The target was an archaeal protein containing a polymerase nucleotidyl transferase domain, and the sequence used may cover just one domain of it. The binding site combined a helical surface with a neighbouring β-strand.

Target sequence: MNYDEVLSKLKECAQKFLGKGALTVILIGSLARGDYTAFSDADLVIVAQTTKRPIERALDFLDEVCVKNLKIDLDLFVYTQDELLKMAKERRRIVREILSGKLLAGDESILRMLKQLFAENE

The binder was a 122-residue nanobody, starting from this sequence: EVQVVESGGGLVQPGGSLRLSCAASGFSFTTVPVAVGWYRQAPGNQHERVAIITFDGSTDYPDSVKGRFTISRDNAKNTGYLQMNSLKSEDTAVYYCATIKLRTSYHVTVYWGQGTQVTVSS

Predicted complex (target, then binder):
Amino acid sequence: MNYDEVLSKLKECAQKFLGKGALTVILIGSLARGDYTAFSDADLVIVAQTTKRPIERALDFLDEVCVKNLKIDLDLFVYTQDELLKMAKERRRIVREILSGKLLAGDESILRMLKQLFAENE
Amino acid sequence: EVQVVESGGGLVQPGGSLRLSCAASGFSFTTVPVAVGWYRQAPGNQHERVAIITFDGSTDYPDSVKGRFTISRDNAKNTGYLQMNSLKSEDTAVYYCATIKLRTSYHVTVYWGQGTQVTVSS
Repeated sequence: MNYDEVLSKLKECAQKFLGKGALTVILIGSLARGDYTAFSDADLVIVAQTTKRPIERALDFLDEVCVKNLKIDLDLFVYTQDELLKMAKERRRIVREILSGKLLAGDESILRMLKQLFAENE
Repeated sequence: EVQVVESGGGLVQPGGSLRLSCAASGFSFTTVPVAVGWYRQAPGNQHERVAIITFDGSTDYPDSVKGRFTISRDNAKNTGYLQMNSLKSEDTAVYYCATIKLRTSYHVTVYWGQGTQVTVSS
């Protein structure tokens, strides 16, 4: 499976995550930079409104898992908007990764807010 | 290297039982929080979660299998199980195991198996 096929399948999967309550899905890491090998993991950031414990959050999105469409391992990072805004004020590394990432689906307004807060707290 | 392997599928008559196993290697259920999920896909693109068990023993099932399917885990063997009783023809599907490993507070890695076929037929 080549890079363009992987990216297309990830975008399809990201749209399904929106249907399960994700607000925004961002690709980070090596695949976001175009640095792909046949065995690379996909690093996905999911922004969602939730009160669940972190390990439980990923379970909501696996109901729409693209099992036959993705043949690579998934690294999932599931945050609320408020958690990410706090991390931006603290200048956490994950926010830098998100701001350098590739939007796969959903509302981009969180990215603009993160960029502003990250810069304001420099 | 992490591997997840399903086994225990086969042909069974309506009303029969099967026990699926989901063996993981490359990490330990006893040293990191892990959730195990069973998913199925029938011909015609039906993707459905049929059971989840979290590291604290909490379980969840959809109405379609509740009372007939039981998920369990043996942490010492790095193995999840799905006991399927009172099987019906509509349970015919490929069954996939996912193991969900907590990495940090918000970060999980999802490892999928290749699937095992269950066929319920007279």

All structures and binding effects described here were computed, not measured. Numbering runs sequentially along each chain and follows no antibody scheme.

In the starting model, the binder's CDR3 paired with the target strand through backbone hydrogen bonds, from Tyr106, Val108 and Val110 to target Val78, Leu76 and Leu74, respectively. CDR2, other CDR3 residues and part of the framework covered target Ile55, Leu59, Leu62 and Val67. Each design below was built on, and compared with, the best one up to that point, which I call the template.

Y106F removed the hydroxyl from binder Tyr106, whose side chain lay among target Pro54, Arg57, Tyr79, Glu83 and Met87. There was reason to expect binding to be neither stronger nor weaker, so the template stayed. Phenylalanine kept the backbone bond to Val78 and all of that packing except Pro54, suggesting that the ring mattered more than the hydroxyl.

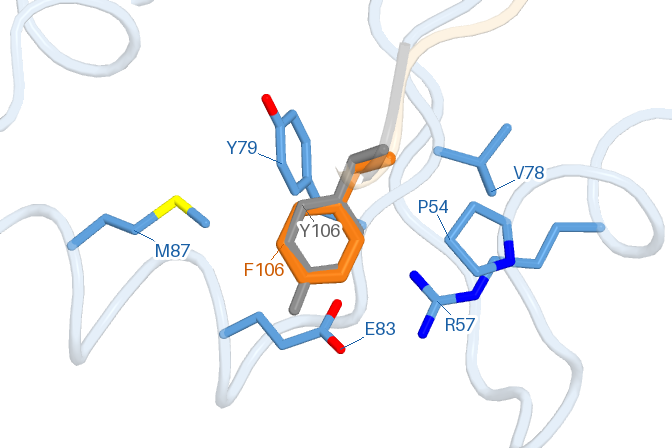
Y106F, with the old side chain in gray, the new one in orange, and target Pro54, Arg57, Val78, Tyr79, Glu83 and Met87 in blue. Here and below, any dashes link polar atoms that lie close in one sampled model; the discussion ignores those that don't recur across predictions.

F55M replaced a CDR2 ring that rested on target Ile55. Introduced into the binder, it left predicted affinity unchanged. Met55 found no lasting contact, but binder Ala35 reached Ile55, while framework His47 and Tyr96 engaged target Glu64. Those gains may have offset the loss.

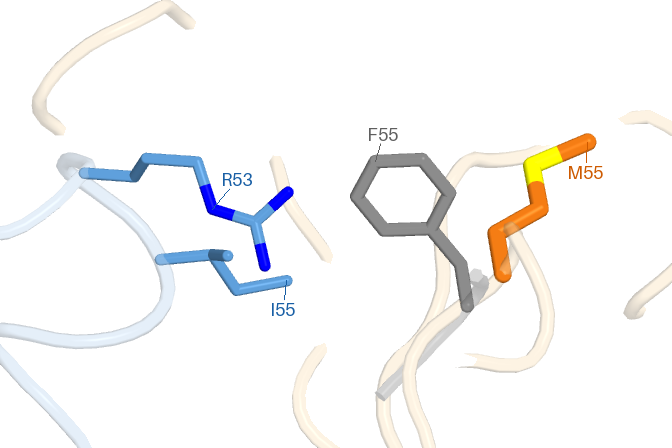
F55M beside target Arg53 and Ile55.

L102W+H107I+V108L changed three CDR3 residues. Leu102 had touched target Ile55, His107 had hydrogen-bonded to Asp75 and lain against Phe77, and Val108 had sat on Leu76. This variant was predicted to be a weaker binder than the template. Trp102 added contact with target Leu59 and Leu108 with Ala58, but Ile107 could not hydrogen-bond to Asp75. Binder Tyr106 also lost its backbone bond to Val78 and its contact with Met87. Disturbed strand pairing may have outweighed the extra packing, though no single substitution could be blamed.

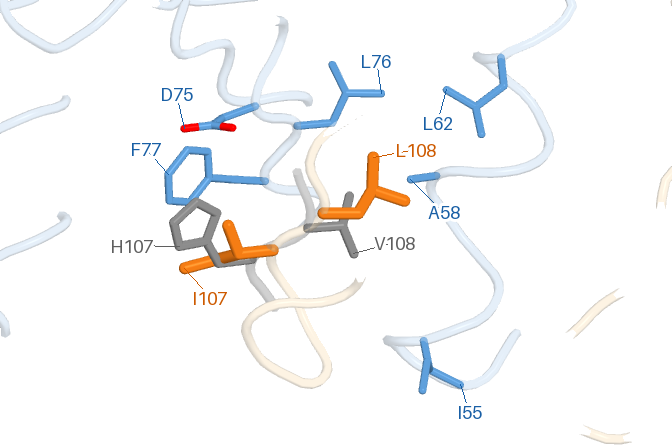
V108L and H107I with target Ile55, Ala58, Leu62, Asp75, Leu76 and Phe77.

T30E put a negative charge in CDR1, where Thr30 had no stable contact with the target. With it, the binder was expected to bind just as before. Glu30 made no contact either, which probably explained the indifference.

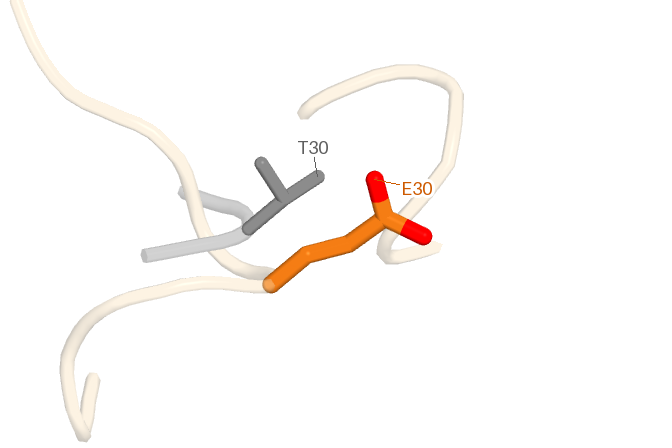
T30E, with no target residue near enough to be drawn.

Y106M exchanged the ring lying among target Pro54, Arg57, Tyr79, Glu83 and Met87 for a flexible chain. Compared with the template, it was predicted to reduce affinity. Methionine held the backbone bond but missed Arg57 and Met87, and binder His107 lost its hydrogen bond to Asp75. Hydrophobicity alone apparently could not replace a flat, rigid ring.

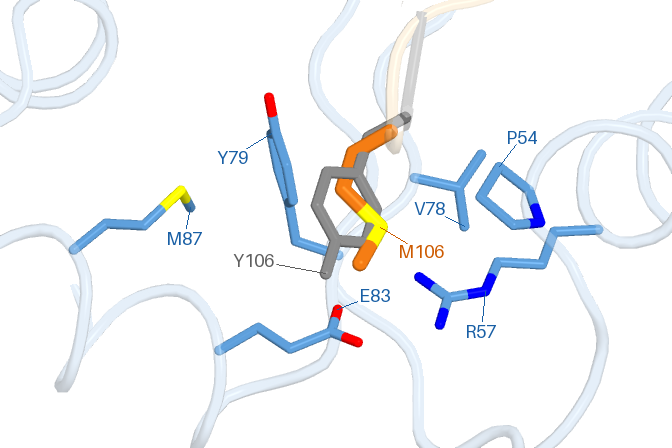
Y106M among target Pro54, Arg57, Val78, Tyr79, Glu83 and Met87.

In P33K+T54N+I100Y, binder Pro33 had only grazed target Ile55, and Thr54 had grazed Arg53 and Leu59, whereas Ile100 had packed against Leu59 and Leu62. The combination yielded a binder modelled to grip the target about as firmly as the template did. Tyr100 covered the same two leucines, Asn54 stayed marginal and Lys33 had no regular partner. New framework hydrogen bonds to target Glu64 and Lys68 brought no evident net benefit.

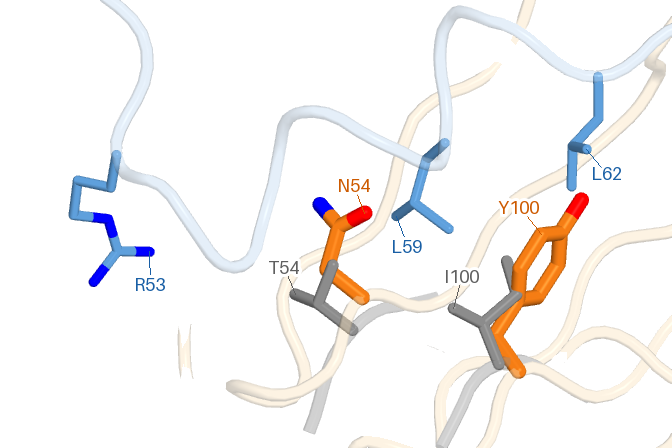
I100Y and T54N near target Arg53, Leu59 and Leu62.

V108I added one carbon to binder Val108, which both lay on target Leu76 and paired with its backbone. The computation gave reason to expect stronger binding, and this design became the template. Ile108 kept both interactions and also reached target Ala58. It plausibly filled a little space between strand and helix while retaining the β-branching that suits an extended backbone.

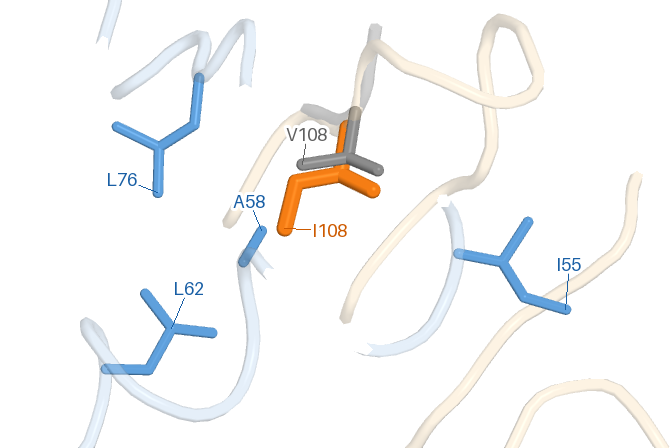
V108I with target Ile55, Ala58, Leu62 and Leu76.

D56G removed a CDR2 side chain that had formed a salt bridge with target Arg53 in the starting model but had no steady partner in this template. Once introduced, it improved computed affinity and was carried forward alongside V108I. Gly56 made no contact itself, yet binder Ala35, Thr54 and Phe55 all settled onto target Leu59. Dropping an unpaired charge, or gaining backbone freedom, may have let the loop fit the helix more closely.

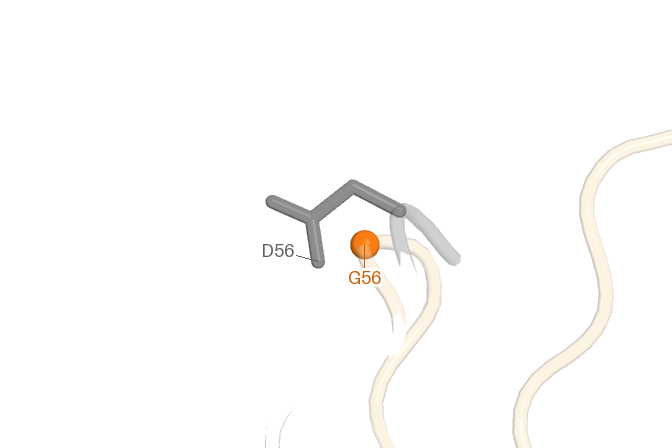
D56G, with no target residue within drawing distance.

H107Y enlarged binder His107, which hydrogen-bonded to target Asp75 and leaned on Phe77. The variant was predicted to be a far weaker binder than the template. No reliable bound arrangement emerged, so there were no new contacts to interpret. Perhaps the longer ring could not place its polar group where Asp75 needed it.

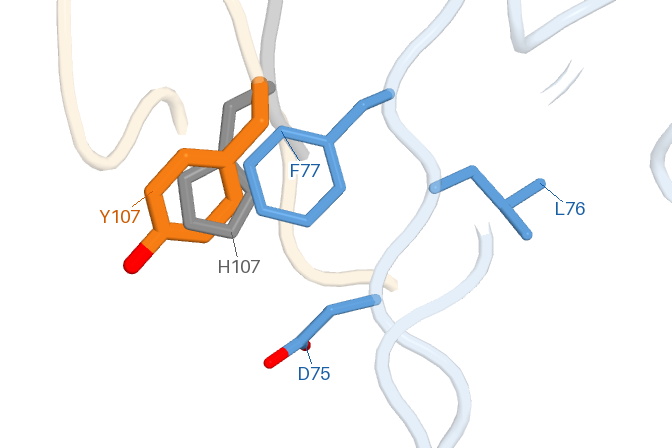
H107Y beside target Asp75, Leu76 and Phe77.

F55L+Y106I+Y111D removed three aromatic rings from the binder. Phe55 had covered target Ile55 and Leu59, Tyr106 had touched Pro54, Tyr79, Glu83 and Met87, and Tyr111 had rested on Asp73. With these substitutions, the binder was expected to bind far less avidly. Again, the complex could not be modelled with confidence. Lost ring packing and an acid placed near target Asp73 were both plausible causes, but this design could not separate them.

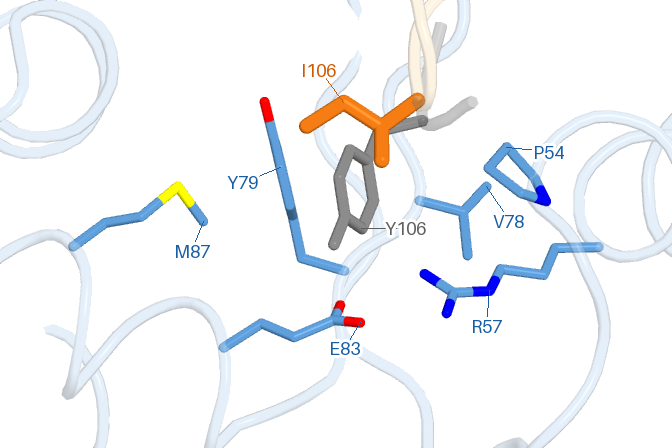
Y106I among target Pro54, Arg57, Val78, Tyr79, Glu83 and Met87.

Y106W put a larger aromatic group where tyrosine met target Pro54, Tyr79, Glu83 and Met87. Relative to the template, it was predicted to reduce affinity sharply. Tryptophan touched Arg57 but gave up Glu83 and Met87, and binder Ala35, Arg49 and Thr54 lost interactions with target Leu59. The bulkier indole may have shifted the binder on the helix.

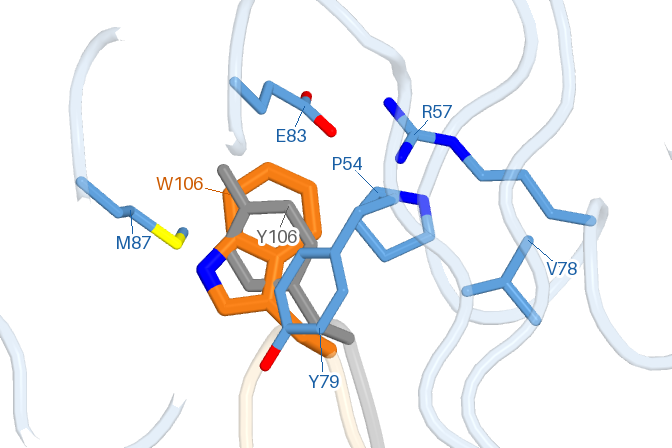
Y106W with target Pro54, Arg57, Val78, Tyr79, Glu83 and Met87.

Y106A cut the same tyrosine, with the same neighbours, down to a methyl group. It yielded a binder computed to grip the target far less firmly than the template. Ala106 kept the backbone bond and touched target Pro54 and Val78, but fell short of Tyr79, Glu83 and Met87. Strand pairing apparently could not make up for the missing side-chain packing.

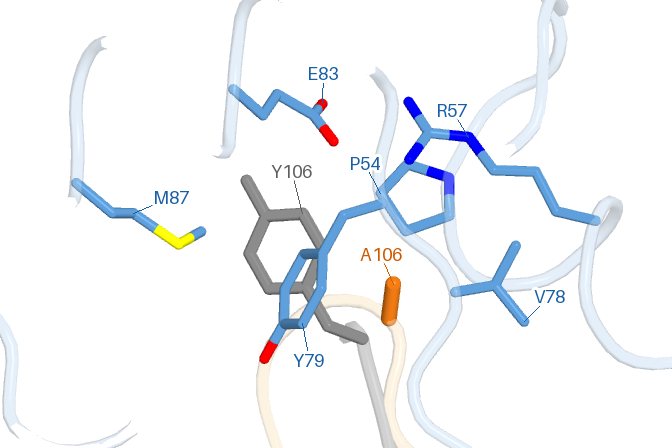
Y106A facing target Pro54, Arg57, Val78, Tyr79, Glu83 and Met87.

V110M lengthened binder Val110, which touched target Leu62 and Leu74 and paired with the latter's backbone. There was reason to expect weaker binding. Methionine retained those contacts and added Leu76, while binder Ala35 came off target Leu59. The contacts did not clearly explain the result, although trading a β-branched strand residue for a flexible one could carry a cost.

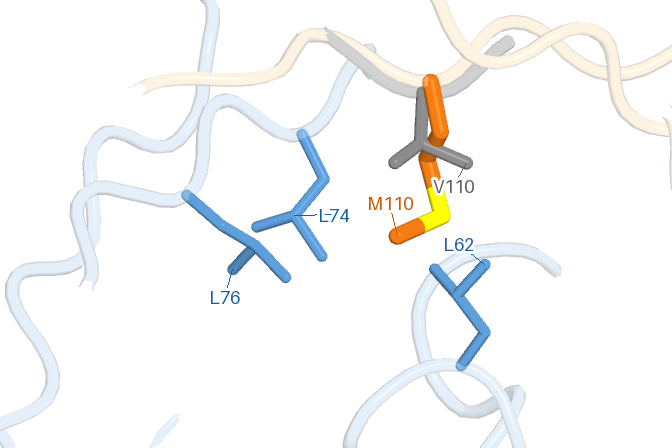
V110M against target Leu62, Leu74 and Leu76.

T109H replaced a CDR3 threonine that touched and hydrogen-bonded to target Asp75. Introduced into the binder, it conserved predicted affinity and was not carried forward. His109 still bonded to Asp75 and also reached Asp73, so preserving the polar interaction may have been sufficient.

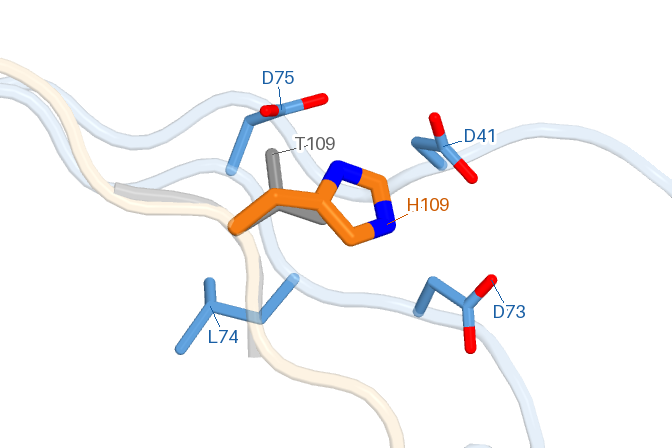
T109H near target Asp41, Asp73, Leu74 and Asp75.

F29W+T59L+I108V changed two binder residues without stable target contacts, Phe29 and Thr59, and shortened Ile108, which by then touched target Ala58, Leu62 and Leu76. In predicted binding, this variant was about the same as the template. Val108 kept its backbone bond but packed only on Ala58, and binder Ala35 and Phe55 left target Leu59. A new backbone bond from binder Ser105 to target Ile55 may have compensated.

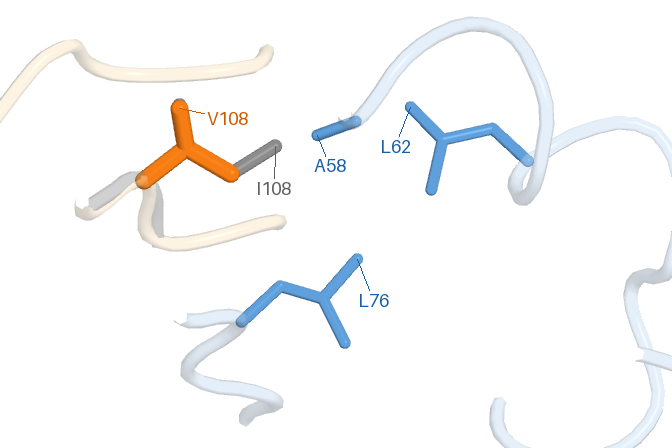
I108V with target Ala58, Leu62 and Leu76.

T59A+L102K+I108V combined the same shortening of Ile108 with trimming of the non-contacting binder Thr59 and replacement of Leu102, which lay on target Ile55. With these substitutions, the binder was expected to bind more avidly, and it became the template. Lys102 still touched Ile55, presumably through its aliphatic stem, and Val108 again packed only on Ala58. The backbones of binder Phe55 and Gly56 gained hydrogen bonds to target Glu56. Better seating of CDR2 was a plausible reason, though the credit could not be assigned to one substitution.

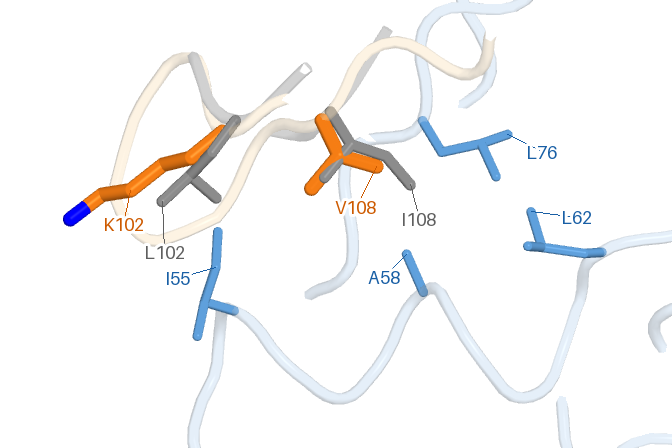
I108V and L102K with target Ile55, Ala58, Leu62 and Leu76.

T54Y+G56Y+Y106E altered binder Thr54, which touched target Leu59; Gly56, whose backbone bonded to Glu56; and Tyr106, which lay among Pro54, Tyr79, Glu83 and Met87. Compared with the template, it was predicted to reduce affinity greatly. Tyr54 spread across the helix and Tyr56 engaged target Arg53, but both CDR2 backbone bonds to Glu56 disappeared. Glu106 packed only on Tyr79 and brought its negative charge close to Glu83. Repulsion and loss of the ring probably hurt, although the CDR2 substitutions may also have contributed.

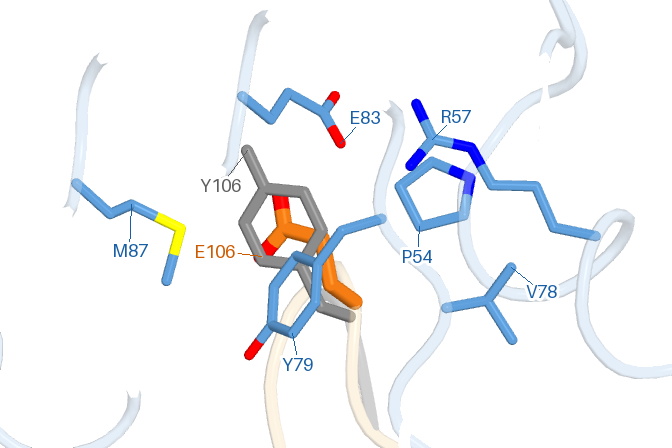
Y106E among target Pro54, Arg57, Val78, Tyr79, Glu83 and Met87.

The best design overall therefore carried D56G+T59A+L102K, with position 108 back at valine. It had a confidently modelled interface and was predicted to bind far better than the starting nanobody.

Final sequence: EVQVVESGGGLVQPGGSLRLSCAASGFSFTTVPVAVGWYRQAPGNQHERVAIITFGGSADYPDSVKGRFTISRDNAKNTGYLQMNSLKSEDTAVYYCATIKKRTSYHVTVYWGQGTQVTVSS

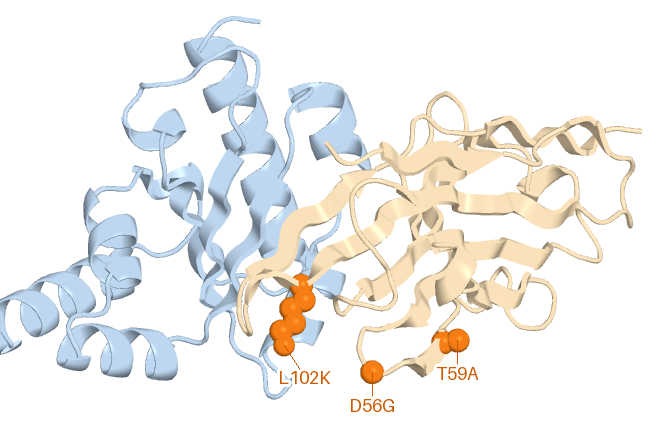
The whole final complex, with the target in pale blue, the binder in pale orange and the side chains that differ from the start as orange spheres.

For this target, the predictions favored a CDR3 paired with the target strand through binder positions 106, 108 and 110. Position 106 did best with tyrosine or phenylalanine, the only residues there seen to reach target Met87. Small β-branched side chains suited the other two: valine at 110, and valine or isoleucine at 108, where isoleucine won the isolated comparison although the best design had valine. Between them, histidine at 107 and threonine or histidine at 109 supplied hydrogen bonds to target Asp75.

On the helical side, the predictions favored covering target Ile55, Leu59 and Leu62 with nonpolar surface and placing glycine at binder position 56. This side allowed more variety, including methionine at 55 and, within combinations, tyrosine at 100 and lysine at 102. The models argued against a smaller, more flexible or bulkier residue at 106, probably an acidic one as well, and against tyrosine at 107 or methionine at 110.